Side-chain swaps in an antibody Fv designed against a DUF4926 protein

The target was a DUF4926 domain-containing protein from Bacillota.

Target sequence: MKFKEFDTVKILANFTDDGVYEGEIGTILLAYTEPSEAYEIEVNNEDGTQKAQIVALPDQLELLRSSASIQSDVPDI

Starting Fv, numbered sequentially along each chain: VH: EVQLQQSGAELVRPGASVKLSCTASGFTFTKYFMHWVKQRPEQGLEWIGRIFILRGLTRYAPKFQDKATITADTSSNTAYLQLSSLTSEDTAVYYCTREKRGHRGLLAYWGQGTTLTVSS VL: DIQMTQTTSSLSASLGDRVTISCRASQDIGGLLNWYQQKPDGTVKLLIYYTNKLQSGVPSRFSGSGSGTDYSLTISNLEQEDIATYFCQQYKKYPLTFGGGTKVEIK

Folding the sequences together gives this model.
């Protein structure tokens, strides 16, 4: 996986239907492995309210800041 | 083991509201989307919406946007579905369900369902 | 919204039969399709995801196939415990949507 949960990322593509454009900043909420690598991204307005939730591919994102939290908690099934 | 324990059956009058609960165990509650699904005998299964528990972020099917409110309480590992302005169309079984890790929209674990009857 | 259609609402088959349940999407869903089993007591479990991948613990007599808009679930050797209703569900886009279900009974 190219990114981790709660990484801060720069959006590198337009998600016009969601009102999210290249250059905006988001936070990774979840990483998907199936059917292929993808990421659930939260994009917020300046006031901290949610603007959008988008699903982005690895090549549509650039890492800005790695999360301080670590890879895994107690194992889930 | 992943378990989703839902609250008991409800009998309510039209126009009232109800809050159904789903208590989770066997996994880190905050790391997942929890979903709610409605089932009526003639209508099959309908997806109501989801919540990302850590951030309280919700998404609803358009049909349920003004009917349902999904919340969660991380201190009790419980997700809630509140239904407002009840009508006979809300009579159904309601399921909570959790996504499979790493799979968007894959509803792998299901609660036992809660029967709601809206009766005059 | 993507509509999911299971035109057969119920079917009867004998123990040991090969049973095939069909599901059609109103638009191409790229294989992003799951199958669920609901037992008569209301218990729901995931059987198959991404068209043809078996969920852990699901017997190998269950299989899935399809592409584009047309998908199917096959039970190769029907057993008593397979009496249930089977739902397809797409996860290409929100809202998530289900087929109307196909009830399988043993004759």
């Amino acid at each position: 996986m190219k990114f981790k949960e709660f990484d801060t990322v720069k959006i590198l593509a337009n998600f016009t239907d969601d009102g999210v454009y290249e250059g905006e900043i988001g936070t990774i909420l979840l990483a998907y492995t199936e059917p292929s690598e993808a990421y659930e991204i939260e994009v917020n307005n300046e006031d901290g309210t949610q603007k959008a939730q988008i699903v982005a591919l690895p090549d549509q994102l650039e890492l800005l800041r790695s999360s301080a939290s670590i890879q895994s908690d107690v194992p889930d099934i | 083991e992943v378990q989703l324990q839902q609250s008991g059956a409800e009998l309510v009058r039209p126009g009232a509201s109800v809050k159904l609960s789903c208590t989770a165990s066997g996994f880190t509650f905050t790391k997942y989307f929890m979903h709610w699904v409605k089932q009526r005998p003639e209508q099959g299964l309908e997806w109501i919406g989801r919540i990302f528990i850590l951030r309280g972020l919700t998404r609803y099917a358009p049909k349920f946007q003004d009917k349902a409110t999904i919340t969660a309480d991380t201190s009790s590992n419980t997700a809630y579905l509140q239904l407002s302005s009840l009508t006979s169309e809300d009579t159904a079984v309601y399921y909570c369900t959790r996504e499979k890790r790493g799979h968007r929209g894959l509803l792998a674990y299901w609660g036992q369902g809660t029967t709601l009857t809206v009766s005059s | 919204d993507i509509q999911m259609t299971q035109t057969t609402s119920s079917l009867s088959a004998s123990l040991g039969d090969r049973v095939t349940i069909s599901c059609r999407a109103s638009q191409d869903i790229g294989g992003l399709l799951n199958w669920y089993q609901q037992k008569p007591d209301g218990t729901v479990k995931l059987l198959i995801y991404y068209t043809n991948k078996l969920q852990s613990g699901v017997p190998s007599r269950f299989s899935g196939s399809g592409s584009g808009t047309d998908y199917s679930l096959t039970i190769s050797n029907l057993e008593q415990e397979d009496i249930a209703t089977y739902f397809c569900q797409q996860y290409k886009k929100y809202p998530l949507t289900f087929g109307g279900g196909t009830k399988v009974e043993i004759k």

All structures and binding effects here were computed, not measured, and may be mistaken.

The first trial, VH Arg104→Glu in CDR-H3, ranked far worse than the starting design. The arginine had rested against target Tyr32 and Val55, and with glutamate the model could not settle on a bound arrangement. A shorter, negatively charged side chain was probably a poor match for this acidic target.

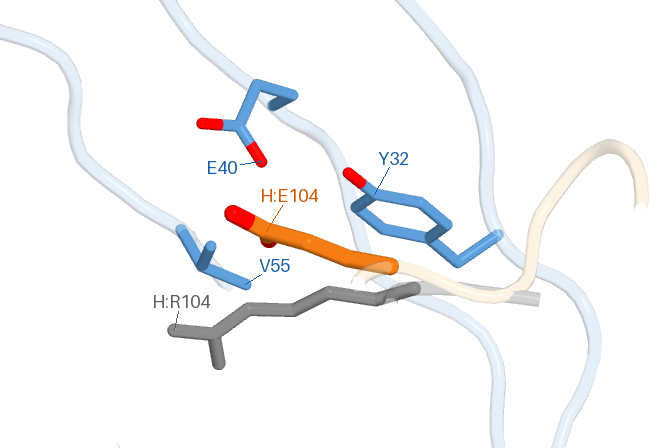
VH Arg104→Glu overlaid on the earlier design's pose, with the old side chain in gray, the new one in orange, and target Tyr32, Glu40 and Val55 in blue. In every panel, a dashed line is a polar contact in that particular model; the text follows the consensus of the predictions, so the two can differ.

VH Arg104→Pro was predicted to be very harmful, and it too gave no reliable complex. Proline has little reach toward target Tyr32 and Val55, lacks a backbone NH and restricts the shape of a loop, any of which could have mattered.

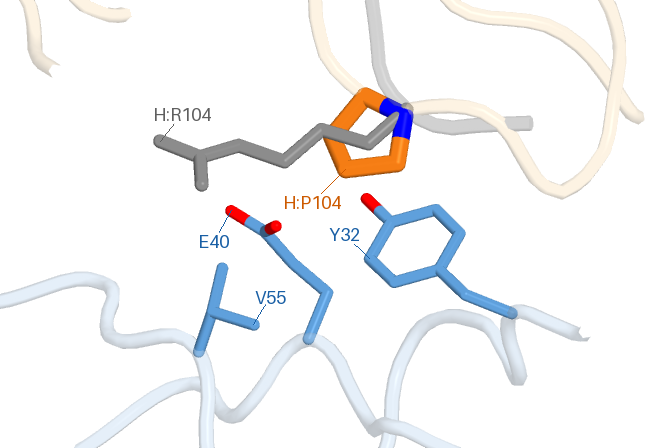
VH Arg104→Pro with target Tyr32, Glu40 and Val55.

In CDR-H2, VH Arg50→Leu made the Fv much less likely to bind, by the model. Arg50 had formed a salt bridge with target Glu40 and a hydrogen bond to target Gln53. A leucine side chain can do neither, which may explain why the variant could not be placed with confidence. The starting design remained the parent sequence.

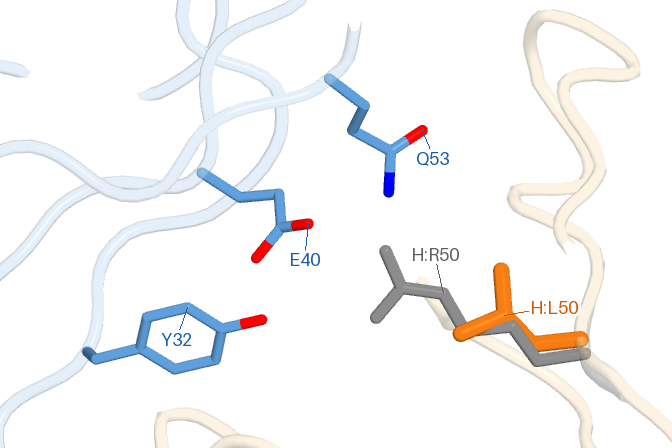
VH Arg50→Leu with target Tyr32, Glu40 and Gln53.

VH Lys31→Arg, in CDR-H1, was predicted to be helpful and became the parent sequence. The lysine had only grazed target Leu30, Asp73 and Asp76, whereas arginine made a salt bridge with target Glu5 and lay against Phe6. Since the charge was unchanged, the benefit likely came from arginine's longer reach and flat guanidinium group, which suits both carboxylates and aromatic rings. Elsewhere, VH Leu57 traded target Leu29 for Gln53.

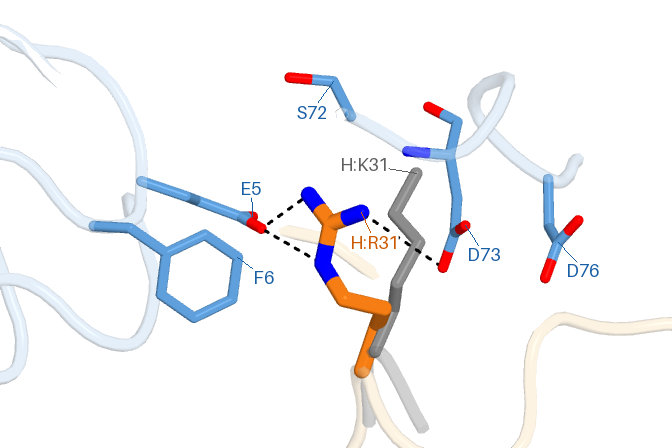
VH Lys31→Arg with target Glu5, Phe6, Asp73 and Asp76.

The next trial, VH Arg104→Ile, ranked far worse than this new parent sequence and was dropped. No dependable complex emerged. Hydrophobicity alone apparently could not replace arginine against target Tyr32 and Val55, perhaps because isoleucine is short and branches close to the backbone.

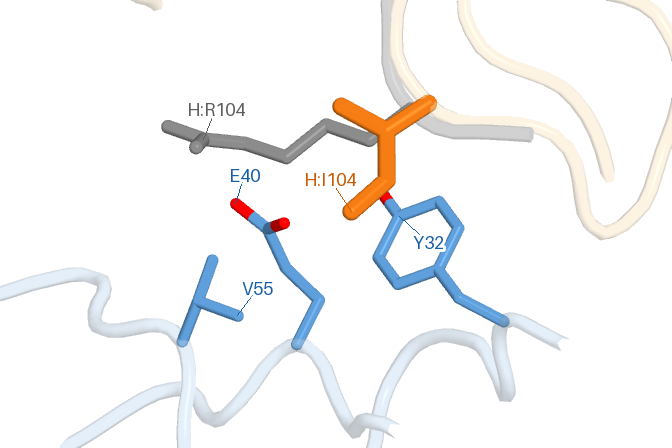
VH Arg104→Ile with target Tyr32, Glu40 and Val55.

VH Arg101→Gln in CDR-H3 was expected to hurt, so arginine stayed. In the parent sequence it had a salt bridge with target Glu5, while the neutral glutamine merely brushed target Asp76. VH Leu57 regained target Leu29, but that seemed insufficient to offset the missing charge pair.

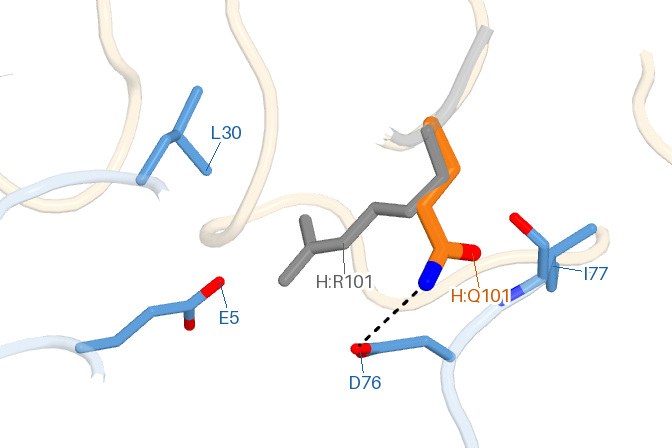
VH Arg101→Gln with target Glu5, Leu30, Asp76 and Ile77.

VH Phe52→Trp and VH Leu54→Ile, made together in CDR-H2, gave a variant predicted to bind far worse, and neither was kept. Phe52 had covered target Leu29 and Leu30, and Leu54 had sat against target Phe6. The model found no convincing fit for the variant. This hydrophobic patch may have been sensitive to a larger ring or to altered branching, but the trial could not separate the two.

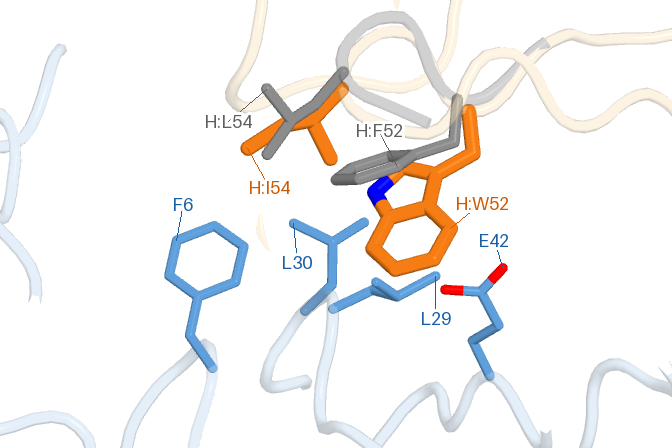
VH Phe52→Trp and Leu54→Ile overlaid on the earlier design's pose, with target Phe6, Leu29, Leu30 and Glu42.

VH Thr28→Lys in CDR-H1 was predicted to be harmless but no improvement, and it was not carried forward. Threonine had made only glancing contact with target Asp73 and Val74. Lysine formed a salt bridge with Asp73, and VH Leu57 again picked up target Leu29. The new ion pair may have repaid little more than the cost of taking those charges away from water.

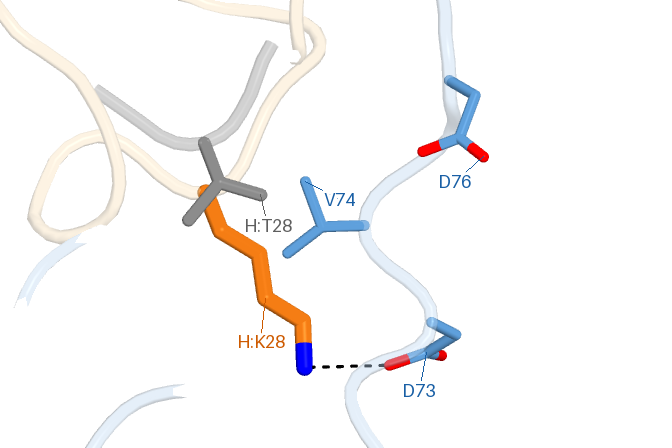
VH Thr28→Lys with target Asp73, Val74 and Asp76.

VH Leu57→Gly in CDR-H2 ranked worse and was set aside. Leucine had nestled against target Glu42, Gln50 and Gln53, while glycine scarcely reached the glutamines. The neighboring VH Thr58 also lost its backbone hydrogen bond to target Gln53. The leucine probably both filled space against these polar side chains and steadied the adjacent backbone.

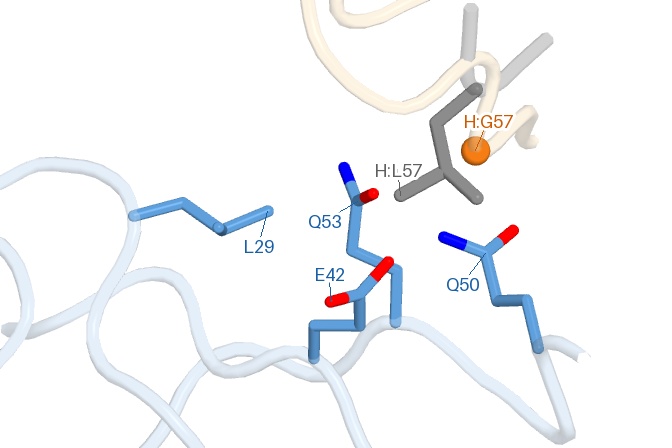
VH Leu57→Gly with target Leu29, Glu42, Gln50 and Gln53.

With VH Tyr32→Phe in CDR-H1, the design ranked about the same, and tyrosine was retained. Tyrosine had no consistent target contact in that parent sequence, and phenylalanine leaned on target Val74. VH Leu57 shifted from target Gln53 to Leu29. At this stage, neither the hydroxyl nor the added hydrophobic contact appeared to count for much.

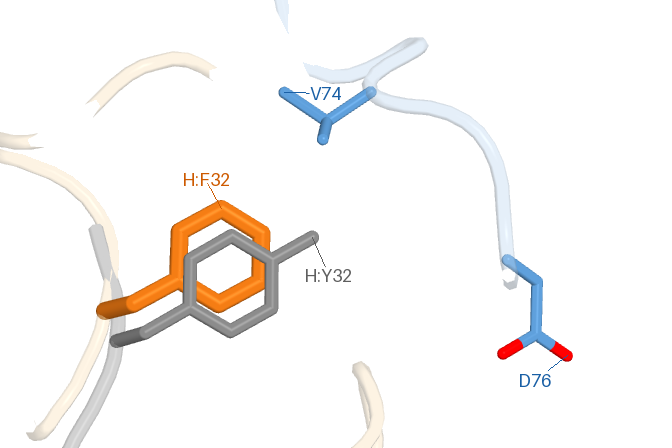
VH Tyr32→Phe with target Val74 and Asp76.

VH Glu99→Gln in CDR-H3 was expected to help and joined the parent sequence. Both residues only skimmed target Tyr32, and VH Leu57 made the same shift as in the previous trial, so the contacts did not explain the gain. One possibility is that removing a negative charge eased repulsion from the acidic target while preserving the side chain's shape.

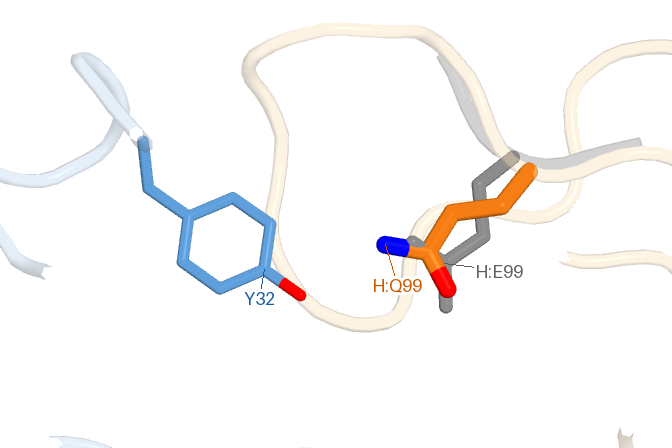
VH Glu99→Gln with target Tyr32.

The CDR-H3 pair VH Arg98→Asp and VH Arg104→Met was predicted to be harmful and was discarded. Arg98 had hydrogen-bonded to the backbone of target Ile77, but aspartate found no lasting partner. VH Val2 also lost target Ile77, and VH Arg101 lost its salt bridge with target Glu5. Met104 lay against target Tyr32 and Pro35 and made a main-chain hydrogen bond with Glu34. Unlike the earlier replacements there, it was compatible with a defined complex, hinting that a long, unbranched side chain without negative charge suited the site, although the parent sequence had changed too. The decline could not be assigned to either swap alone.

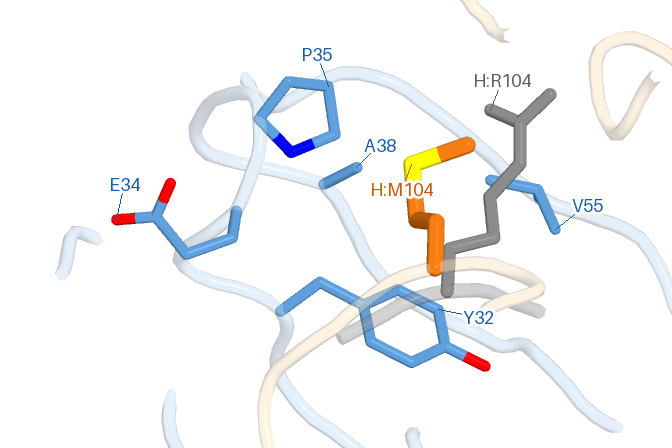
VH Arg104→Met with target Tyr32, Glu34, Pro35 and Val55.

VH Gly102→Thr in CDR-H3 made binding more likely, by the model, and was carried forward. Threonine preserved glycine's main-chain hydrogen bonds with target Thr33 and Glu34 and added backbone hydrogen bonds to Thr33 and Asp76. Its side chain also hydrogen-bonded to and pressed against Asp76. Elsewhere, VH Phe27 met target Ile77, VH Tyr32 bonded to the backbone of that residue, and VH Arg59 bonded to the backbone of target Gln53. A small hydroxyl-bearing residue plausibly stiffened the loop while tying it to the target's C-terminal tail.

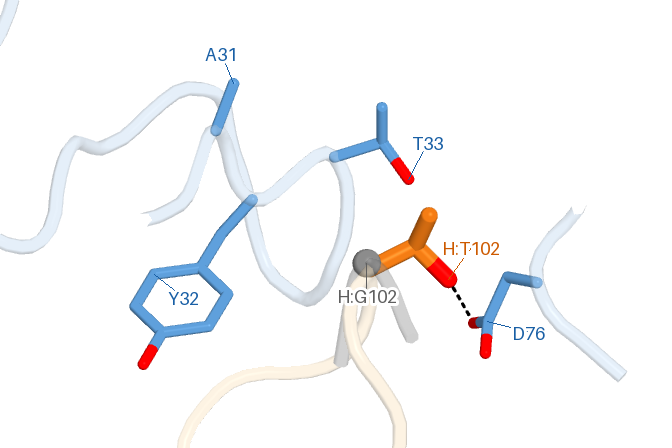
VH Gly102→Thr with target Ala31, Tyr32, Thr33 and Asp76.

VH Arg59→Val in CDR-H2 ranked worse, leaving the parent sequence unchanged. Arginine had made a salt bridge with target Asp18 as well as its bond to the Gln53 backbone, and valine offered only nonpolar contact with Gln53. VH Thr58 lost its bond to target Gln53, and VH Arg31 came away from target Phe6. A new hydrogen bond from VL Tyr94 to target Glu40 apparently did not cover these losses.

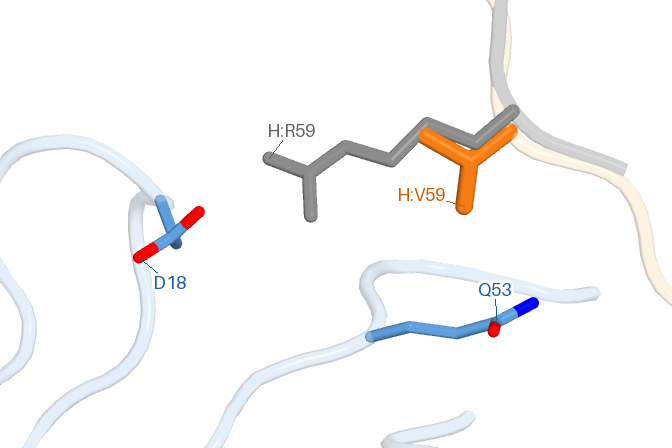
VH Arg59→Val with target Asp18 and Gln53.

VH Lys100→Glu in CDR-H3 was predicted to be roughly neutral and was not adopted. Lysine had lain against target Asp76, whereas glutamate made only faint contact with target Leu30 and Tyr32. VH Val2 and Phe27 lost target Ile77, and VH Arg31 lost target Phe6. The contacts did not explain why this was tolerated, but the result suggested that net charge alone was a poor guide.

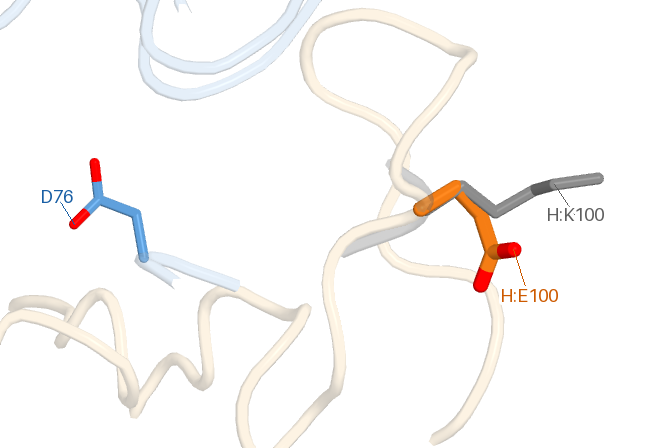
VH Lys100→Glu with target Asp76.

VH Arg98→Val in CDR-H3, together with VL Tyr91→Asp in CDR-L3, produced a design predicted to bind better, and both swaps entered the parent sequence. Valine replaced arginine's hydrogen bond to the backbone of target Ile77 with hydrophobic contact, a natural match for isoleucine. VL Tyr91 had hardly reached target Pro35, and the aspartate had no persistent contact. VH Tyr32 also closed onto target Ile77, and VL Tyr50 gained packing and a hydrogen bond at target Glu34, while VH Arg101 stopped packing against target Asp76. Neither swap was tried alone, so the credit belonged to the pair.

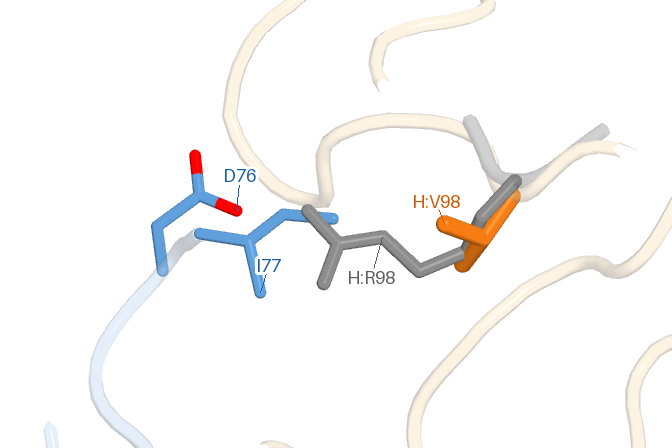
VH Arg98→Val with target Asp76 and Ile77.

VH Arg101→Trp was expected to hurt badly and was rejected. By then the arginine paired with target Glu5, ran alongside Leu30 and Val74, and made a backbone hydrogen bond to Asp76. Tryptophan yielded no trustworthy complex. Its rigid, neutral ring could not supply the salt bridge and may also have crowded the site, which would fit a larger penalty than glutamine's.

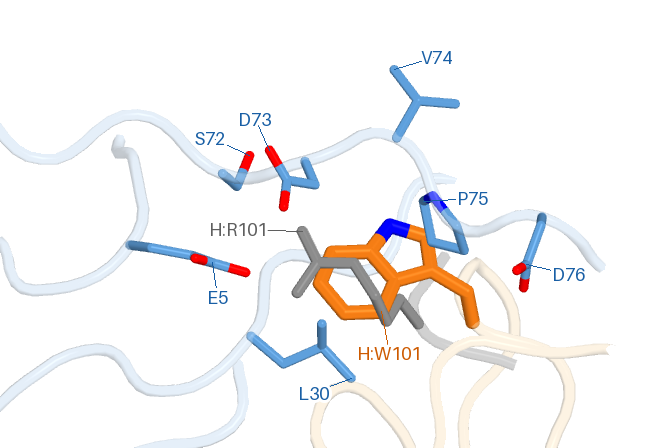
VH Arg101→Trp with target Glu5, Leu30 and Ser72 through Asp76.

VL Tyr50→Lys in CDR-L2 ranked worse and was not kept. Tyrosine had spread across target Glu34 and Pro35 and hydrogen-bonded to the Glu34 backbone. Lysine still touched Pro35 and gained a salt bridge with Glu34, but hydrogen bonds disappeared between VH Thr58 and target Gln50 and between VH Gln99 and target Tyr32, along with some of the bonding between VH Thr102 and target Thr33. The ring may have supported the overall fit better than a flexible charged chain could.

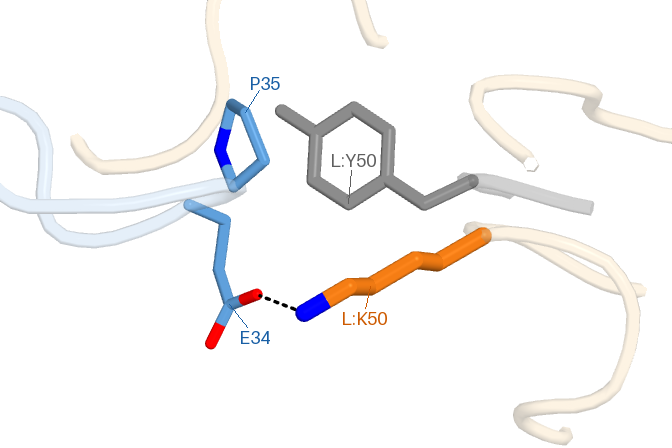
VL Tyr50→Lys with target Glu34 and Pro35.

The best design carried VH Lys31→Arg, Arg98→Val, Glu99→Gln and Gly102→Thr, plus VL Tyr91→Asp. It ranked far better than the start, and its interface was predicted with confidence.

Final sequence: VH: EVQLQQSGAELVRPGASVKLSCTASGFTFTRYFMHWVKQRPEQGLEWIGRIFILRGLTRYAPKFQDKATITADTSSNTAYLQLSSLTSEDTAVYYCTVQKRTHRGLLAYWGQGTTLTVSS VL: DIQMTQTTSSLSASLGDRVTISCRASQDIGGLLNWYQQKPDGTVKLLIYYTNKLQSGVPSRFSGSGSGTDYSLTISNLEQEDIATYFCQQDKKYPLTFGGGTKVEIK

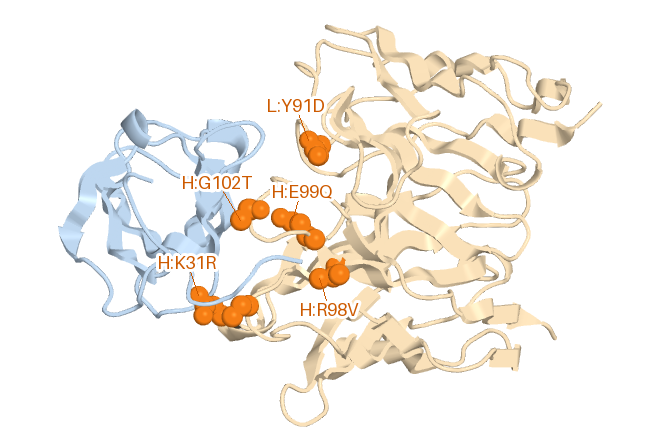
The whole final complex, with the target in pale blue, the Fv in pale orange, and side chains that differ from the start as orange spheres.

Overall, the predictions favored an interface carried mainly by VH, with arginines placed at particular target carboxylates: VH Arg31 and Arg101 at Glu5, VH Arg50 at Glu40, and VH Arg59 at Asp18. VH Arg55 paired with target Glu42 but was never varied. Alongside these, VH Phe33, Phe52, Leu54 and Leu57 supplied hydrophobic cover for target Phe6, Leu29 and Leu30.

In CDR-H3, the model preferred neutral glutamine at VH 99, threonine at VH 102 to link target Thr33 and Glu34 with Asp76, and the long arginine at VH 104 against target Tyr32 and Val55. Target Ile77 ended up among nonpolar and aromatic residues, including VH Val98, which was favored in combination with VL Asp91. At VL 50, tyrosine over target Glu34 and Pro35 was preferred to lysine.

The predictions argued against replacing the arginines at VH 50, 59 and 101, putting glutamate, proline or isoleucine at VH 104, removing the side chain at VH 57, or combining VH Trp52 with Ile54. They also gave no automatic reward for a new salt bridge: lysine made no clear difference at VH 28 and was predicted to be harmful at VL 50.